Engineer: The target is the putative transcriptional regulator MerR from Planctomycetota: MTPPTDDLTLDELCQDATRLLQKHGLLDAQTDGRVSDAPDARTVRYYTTMGLVDRPRIVDREARYGWRQVLQVLTIKALQHQGRPLLQIQKLLYGRSEAELESVLRGVTERPQQRRPAVKTVTVREVVLEPGLRLLVEDGFAASDADSLVARFRAAVAALSASNGGSPS

The starting nanobody, numbered sequentially, is: EVQLVESGGGLVQPGGSLRLSCTASGMKRYNSDMGWYRQAPGNQRELAATIDTLRFADYADSVKGRFTISRDKNTVYLQMNSLKPEDTAVYYCHLELFLSLTRSEDYWGQGTQVTVSS

Analyst: Every structure and outcome here is computed, and none comes from measurement.

Engineer: The first candidate is D33S/L54Y. Binder Asp33 forms salt bridges with target Arg19 and Lys23, while Leu54 rests against target Leu20, Trp67 and Leu74, with a backbone hydrogen bond to Arg106. What happens?

Analyst: Predicted binding is far weaker, so the parent sequence stays. No reliable pose emerges. Lost charge pairing and crowding by tyrosine are both plausible causes.

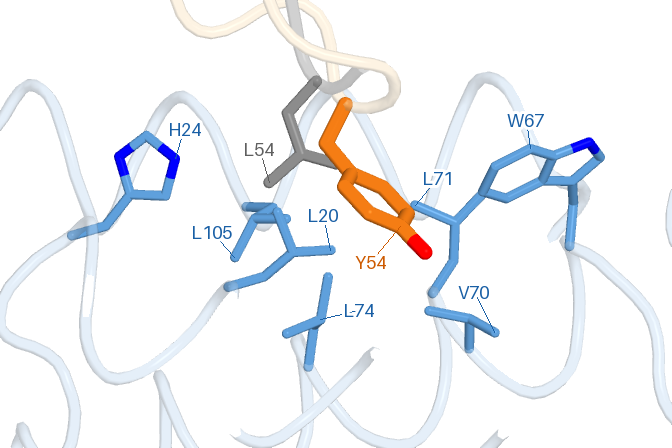
L54Y among target Leu20, His24, Trp67 and Leu74, with the old side chain gray, the new orange and target residues blue. Here and below, any dashes link polar atoms that lie close in one sampled model; the text follows the consensus of the predictions, so the two can differ.

Engineer: What about F56L/L101F? Binder Phe56 touches target His24, Arg106, Thr109 and Glu110, and Leu101 lies along target Gln15, Thr18 and Arg19.

Analyst: Predicted binding is about the same, and neither mutation is kept. Leu56 meets target Lys23, while Phe101 keeps leucine's neighbors and adds a backbone hydrogen bond to target Arg19. The pose shifts, with binder Tyr30 gaining contacts and Leu54 losing some, so the changes may cancel.

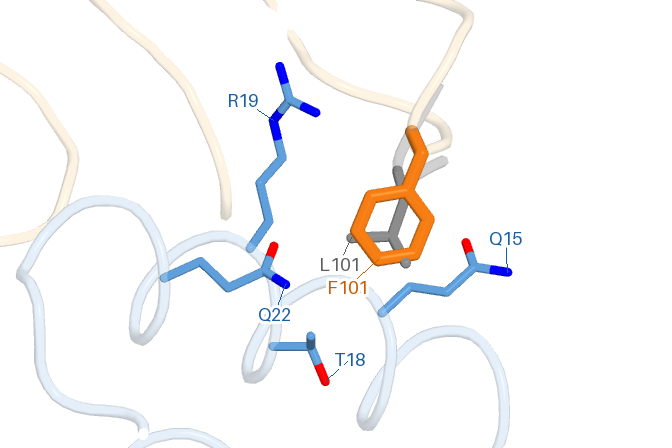
L101F beside target Gln15, Thr18, Arg19 and Gln22.

Engineer: And N31D/R55G? Binder Asn31 hydrogen-bonds to target Asp16, and Arg55 only grazes target Glu102 and Arg106.

Analyst: Expected affinity is essentially unchanged, and the parent sequence stands. Asp31 pairs with target Arg19 and touches Leu20, but repulsion from nearby target Asp16 may offset that. Gly55 hardly reaches the target.

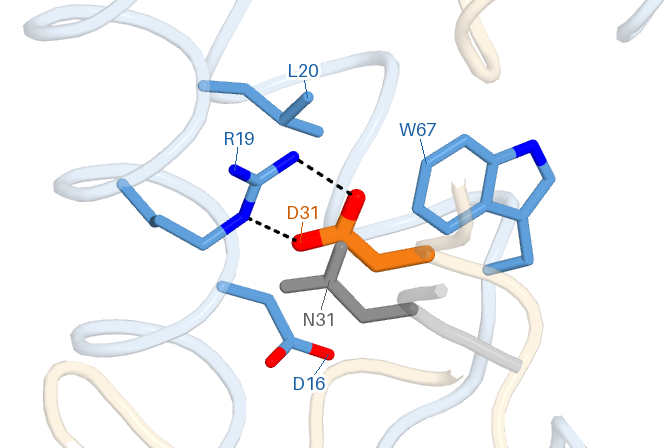
N31D near target Asp16, Arg19 and Leu20.

Engineer: N31Y/D33Q replaces the binder's links to target Asp16, Arg19 and Lys23. How does it fare?

Analyst: It is a far poorer predicted binder and is dropped. Its placement is uncertain, but a bulky ring and a lost negative charge could each disrupt this polar patch.

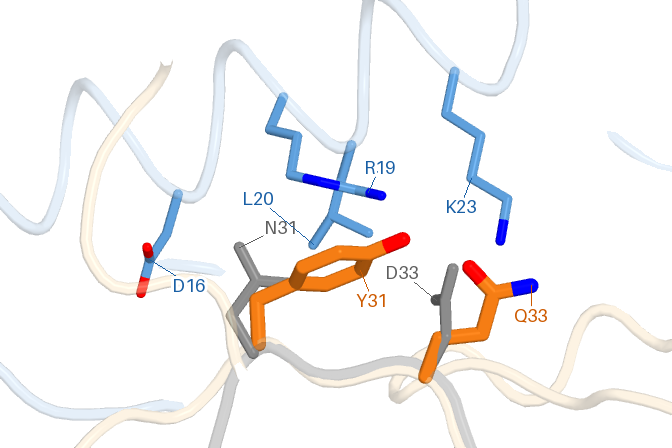
N31Y/D33Q laid onto the parent sequence's pose, beside target Asp16, Arg19 and Lys23.

Engineer: Next is R29N/L101F. Binder Arg29 touches target Glu12 and pairs with Asp16, while Leu101 sits on the target helix around Thr18.

Analyst: This is computed to be unfavorable, with no dependable pose, and is set aside. L101F was tolerated in another pairing, which casts suspicion on the lost Arg29 salt bridge without isolating it.

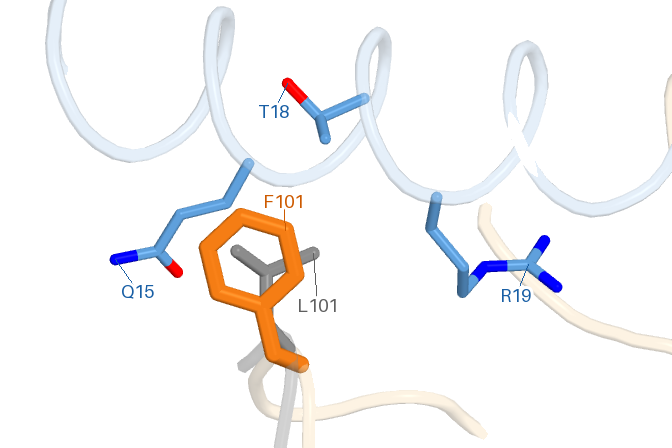
L101F against target Gln15, Thr18 and Arg19.

Engineer: What of N31Q/D33E? It lengthens the binder side chains that meet target Asp16, Arg19 and Lys23.

Analyst: Predicted binding is weaker, so the parent sequence remains. No trustworthy pose results. Since the amide and the acid both survive, I infer that reach matters at one or both positions.

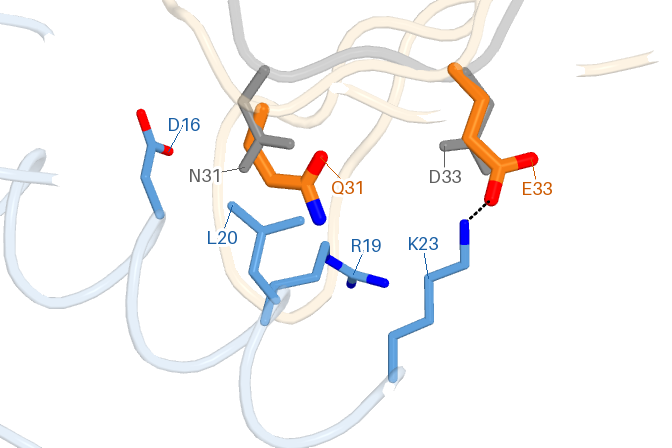
N31Q/D33E facing target Asp16, Arg19, Leu20 and Lys23.

Engineer: How about Y30F/L54I? Binder Tyr30 leans on target Pro4 and Trp67, and Leu54 on target Leu20, Trp67 and Leu74.

Analyst: The pair is computed to be neutral and is not adopted. Phe30 keeps those neighbors and adds a backbone hydrogen bond to target Asp6. Ile54 touches target His24, Trp67 and Leu105. Similar size and nonpolar character probably preserve the fit.

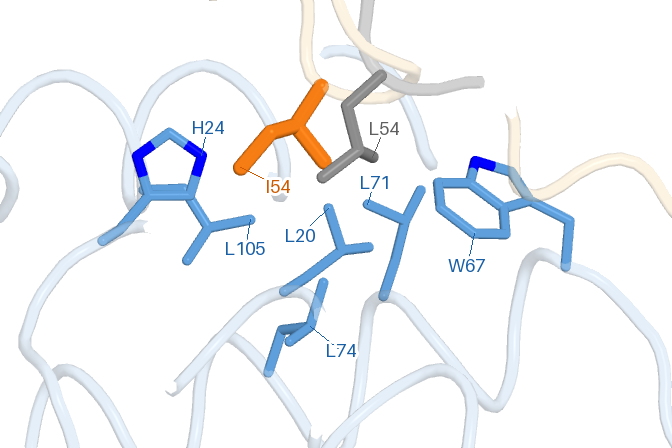
L54I among target Leu20, His24, Trp67 and Leu105.

Engineer: What does D33I do alone, at the binder aspartate paired with target Arg19 and Lys23?

Analyst: It is expected to reduce affinity, so Asp33 stays. The pose is unresolved, but this mutation isolates the position. A branched hydrocarbon probably suits those positive charges less well than a short acid does.

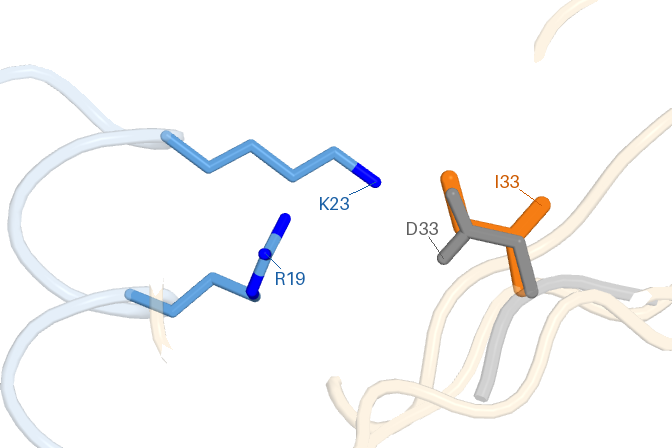
D33I opposite target Arg19 and Lys23.

Engineer: And Y30R, replacing the binder ring that rests on target Pro4 and Trp67?

Analyst: Predicted binding is stronger, and this becomes the parent sequence. Arg30 still touches target Trp67, forms salt bridges with Asp6 and Glu98, and makes a backbone hydrogen bond to Asp6. Engaging those acids probably helps, though the pose also shifts and binder Leu101 gains a backbone hydrogen bond to target Gln15.

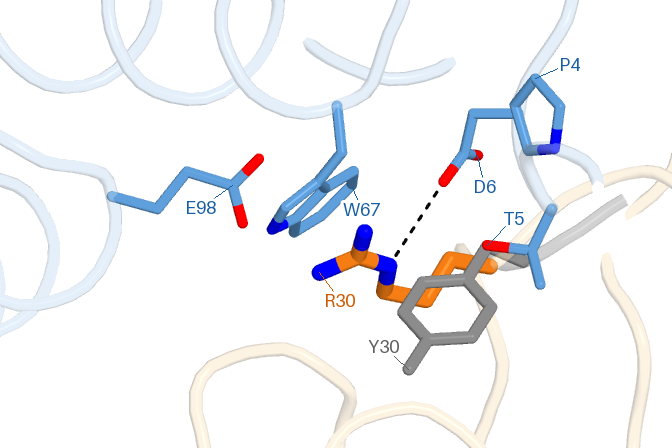
Y30R with target Pro4, Asp6, Trp67 and Glu98.

Engineer: Next is R55K/F98H. Binder Arg55 now has a salt bridge to target Glu102 and a backbone hydrogen bond to Arg106, while Phe98 lies against target Arg19.

Analyst: It is a comparable predicted binder, and the parent sequence holds. Lys55 preserves arginine's interactions, and His98 stays against target Arg19 while adding a hydrogen bond to it. Keeping a positive charge and a flat ring seems sufficient here.

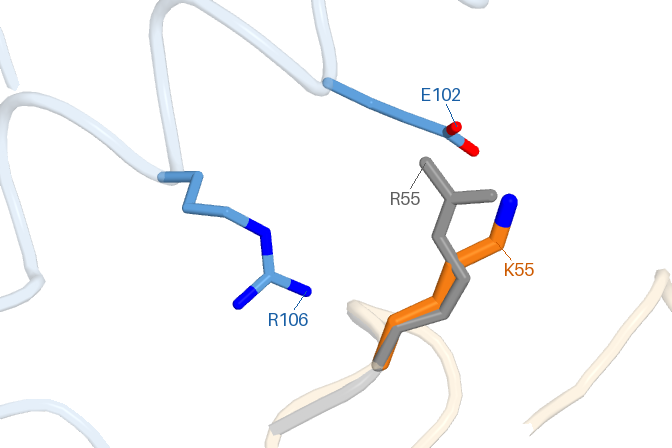
R55K beside target Glu102 and Arg106.

Engineer: What about R55M, at that same binder arginine facing target Glu102 and Arg106?

Analyst: The mutation is computed to be unfavorable and is discarded. Met55 finds no lasting contact. Methionine is long but uncharged, so the lost salt bridge is the likely cost in this pose.

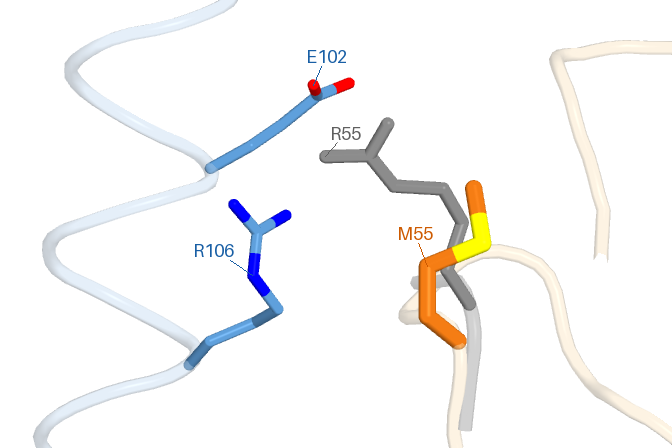
R55M near target Glu102 and Arg106.

Engineer: And F98L, where the binder's ring meets target Arg19?

Analyst: Predicted binding is weaker, so Phe98 stays. Leu98 still touches target Arg19, but binder Leu54 loses target Trp67, and Leu101 loses its hydrogen bond to target Gln15. A flat aromatic face may support arginine better than leucine can.

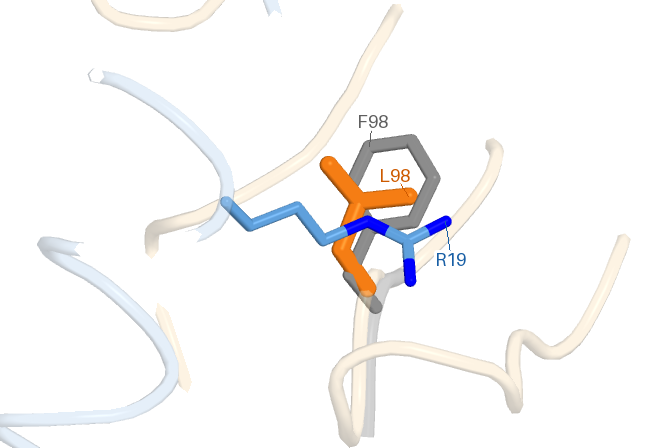
F98L against target Arg19.

Engineer: How does T53V/F56L fare? Binder Thr53 touches target Trp67, and Phe56 touches target His24, Arg106, Thr109 and Glu110.

Analyst: It is a better predicted binder, and both mutations carry forward. Val53 reaches target Leu20 as well as Trp67, and Leu56 settles against target Lys23 and His24. Binder Leu54 trades target Trp67 for His24, while Arg30 loses its salt bridge to target Asp6. Swapping threonine's hydroxyl for a methyl plausibly suits this nonpolar patch, but neither mutation can take sole credit.

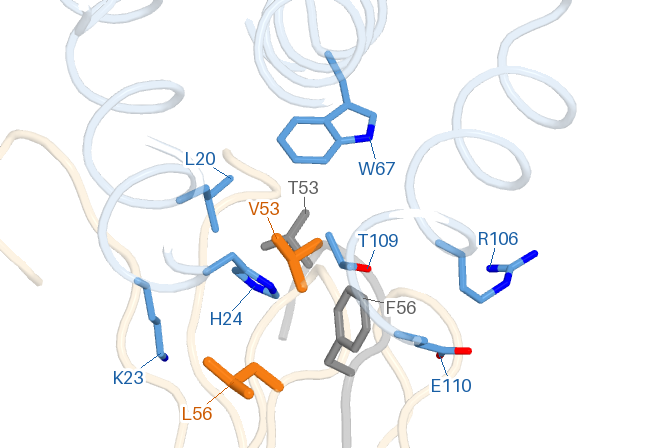
T53V/F56L with target Leu20, Lys23, His24, Trp67 and Arg106.

Engineer: Next is L54Y/F98W. Binder Leu54 now nestles among target Leu20, His24 and Leu105, with Phe98 on target Arg19.

Analyst: Predicted binding is much weaker, and the candidate is dropped. There is no reliable pose to inspect. Both side chains grow, and tyrosine may overfill the space between the target helices.

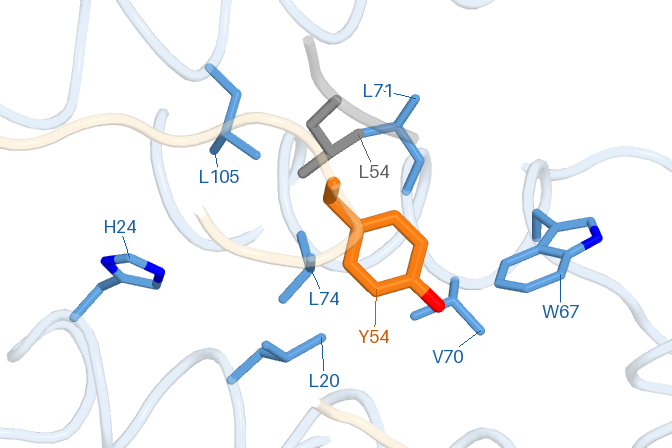
L54Y among target Leu20, His24, Leu74 and Leu105.

Engineer: What of K28N/F98Y? Binder Lys28 brushes target Thr5, Asp6 and Asp7, and Phe98 rests on target Arg19.

Analyst: The pair is expected to reduce affinity and is not kept. Asn28 remains at the fringe, and Tyr98 still lies on target Arg19. The contacts don't explain the decline.

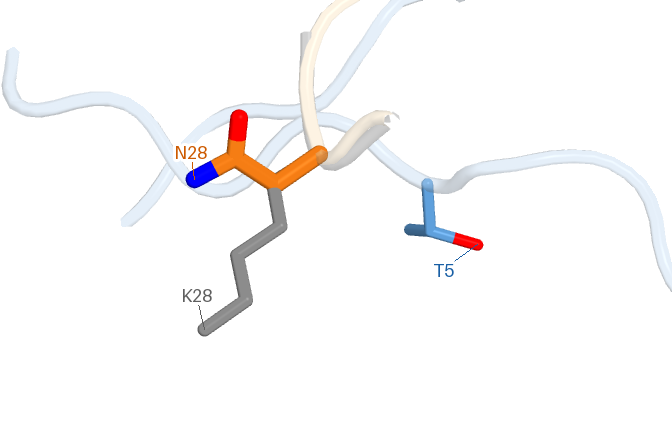
K28N near target Thr5.

Engineer: And L54Y/F98L? Again, binder Leu54 meets target Leu20, His24 and Leu105, and Phe98 meets target Arg19.

Analyst: This is a much poorer predicted binder, so the parent sequence stands. Its pose is uncertain. F98L was unfavorable alone, and every candidate with Tyr54 falls sharply, suggesting that both contribute, although L54Y is not isolated.

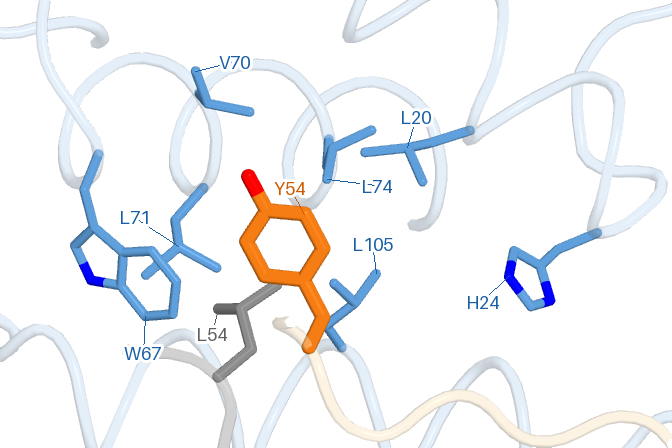
L54Y surrounded by target Leu20, His24, Trp67 and Leu105.

Engineer: How about R30Y/V53S? Binder Arg30 engages target Asp6, Trp67 and Glu98, while Val53 touches target Leu20 and Trp67.

Analyst: It is computed to be unfavorable, and neither mutation is retained. Tyr30 returns to target Pro4 and Trp67 without engaging the acids, and Ser53 loses target Leu20. Either loss could be responsible.

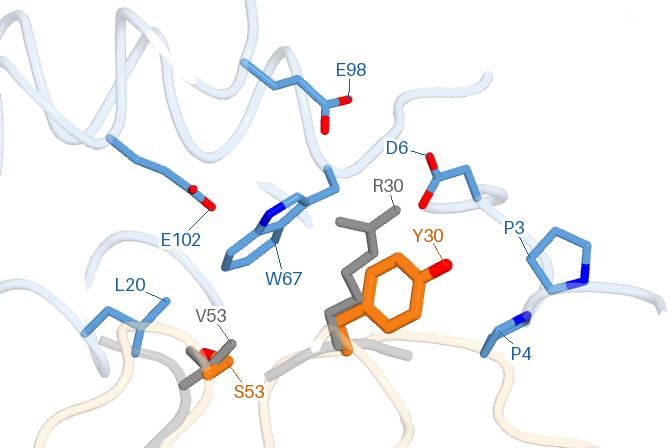
R30Y/V53S with target Pro4, Asp6, Leu20, Trp67 and Glu98.

Engineer: What about K28N/R30H? Binder Lys28 skims target Thr5 through Asp7. Arg30 pairs with target Glu98, touches Trp67 and makes a backbone hydrogen bond to Asp6.

Analyst: Together they are expected to enhance affinity, and both are kept. His30 fits against target Pro4, Asp6 and Trp67, retaining the backbone bond and adding another hydrogen bond to Asp6, while Asn28 stays peripheral. Binder Met27 gains target Pro4, and target Arg19 exchanges backbone bonds with binder Ser100 and Leu101 for links to Asn31 and Asp33. Histidine may combine ring packing with polar bonding, though its effect is not separated from that of K28N.

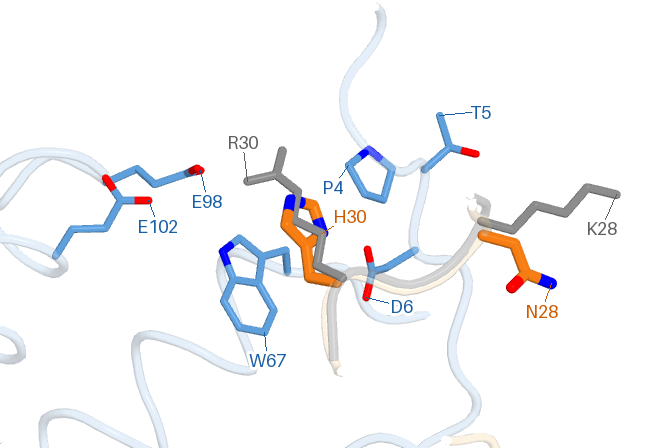
K28N/R30H beside target Pro4, Thr5, Asp6 and Trp67.

Engineer: Which design is best overall?

Analyst: That one, carrying K28N/Y30H/T53V/F56L relative to the start. Its predicted binding is far stronger than the starting nanobody's, and its interface is modelled with confidence. The sequence is: EVQLVESGGGLVQPGGSLRLSCTASGMNRHNSDMGWYRQAPGNQRELAATIDVLRLADYADSVKGRFTISRDKNTVYLQMNSLKPEDTAVYYCHLELFLSLTRSEDYWGQGTQVTVSS

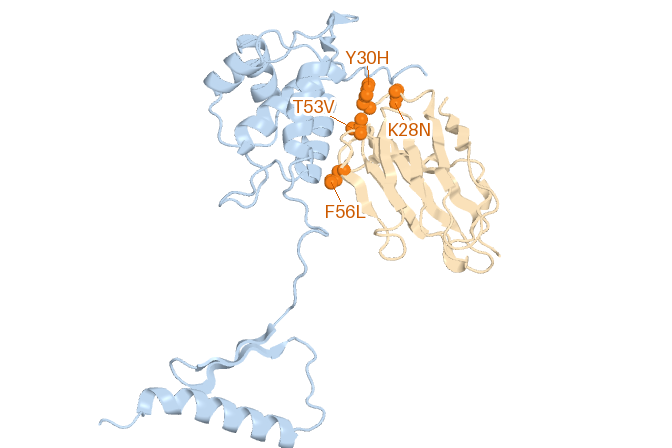
The final complex, with the target pale blue, the binder pale orange and side chains that differ from the start as orange spheres.

Engineer: So what does this target want from a binder?

Analyst: The predictions favor matched polar partners along the target helix bearing Asp16, Arg19 and Lys23. On the binder, that means positive Arg29, a short polar residue at 31 and a short acid at 33. Phenylalanine or histidine at binder position 98 covers target Arg19, with nonpolar Leu101 alongside.

They also favor compact aliphatic side chains at binder positions 53, 54 and 56, around target Leu20, His24 and Trp67. At binder position 30, they prefer a side chain that touches target Trp67 while bonding to nearby acids, with histidine, accompanied by Asn28, faring best. A positive charge at binder position 55 appears useful when it reaches target Glu102, although in the final pose it sits near the like-charged Arg106.

On the binder, they argue against replacing Asp33, and against methionine at 55 or leucine at 98. From paired mutations only, they also discourage tyrosine at 54, larger residues at 31 or 98, and the loss of Arg29.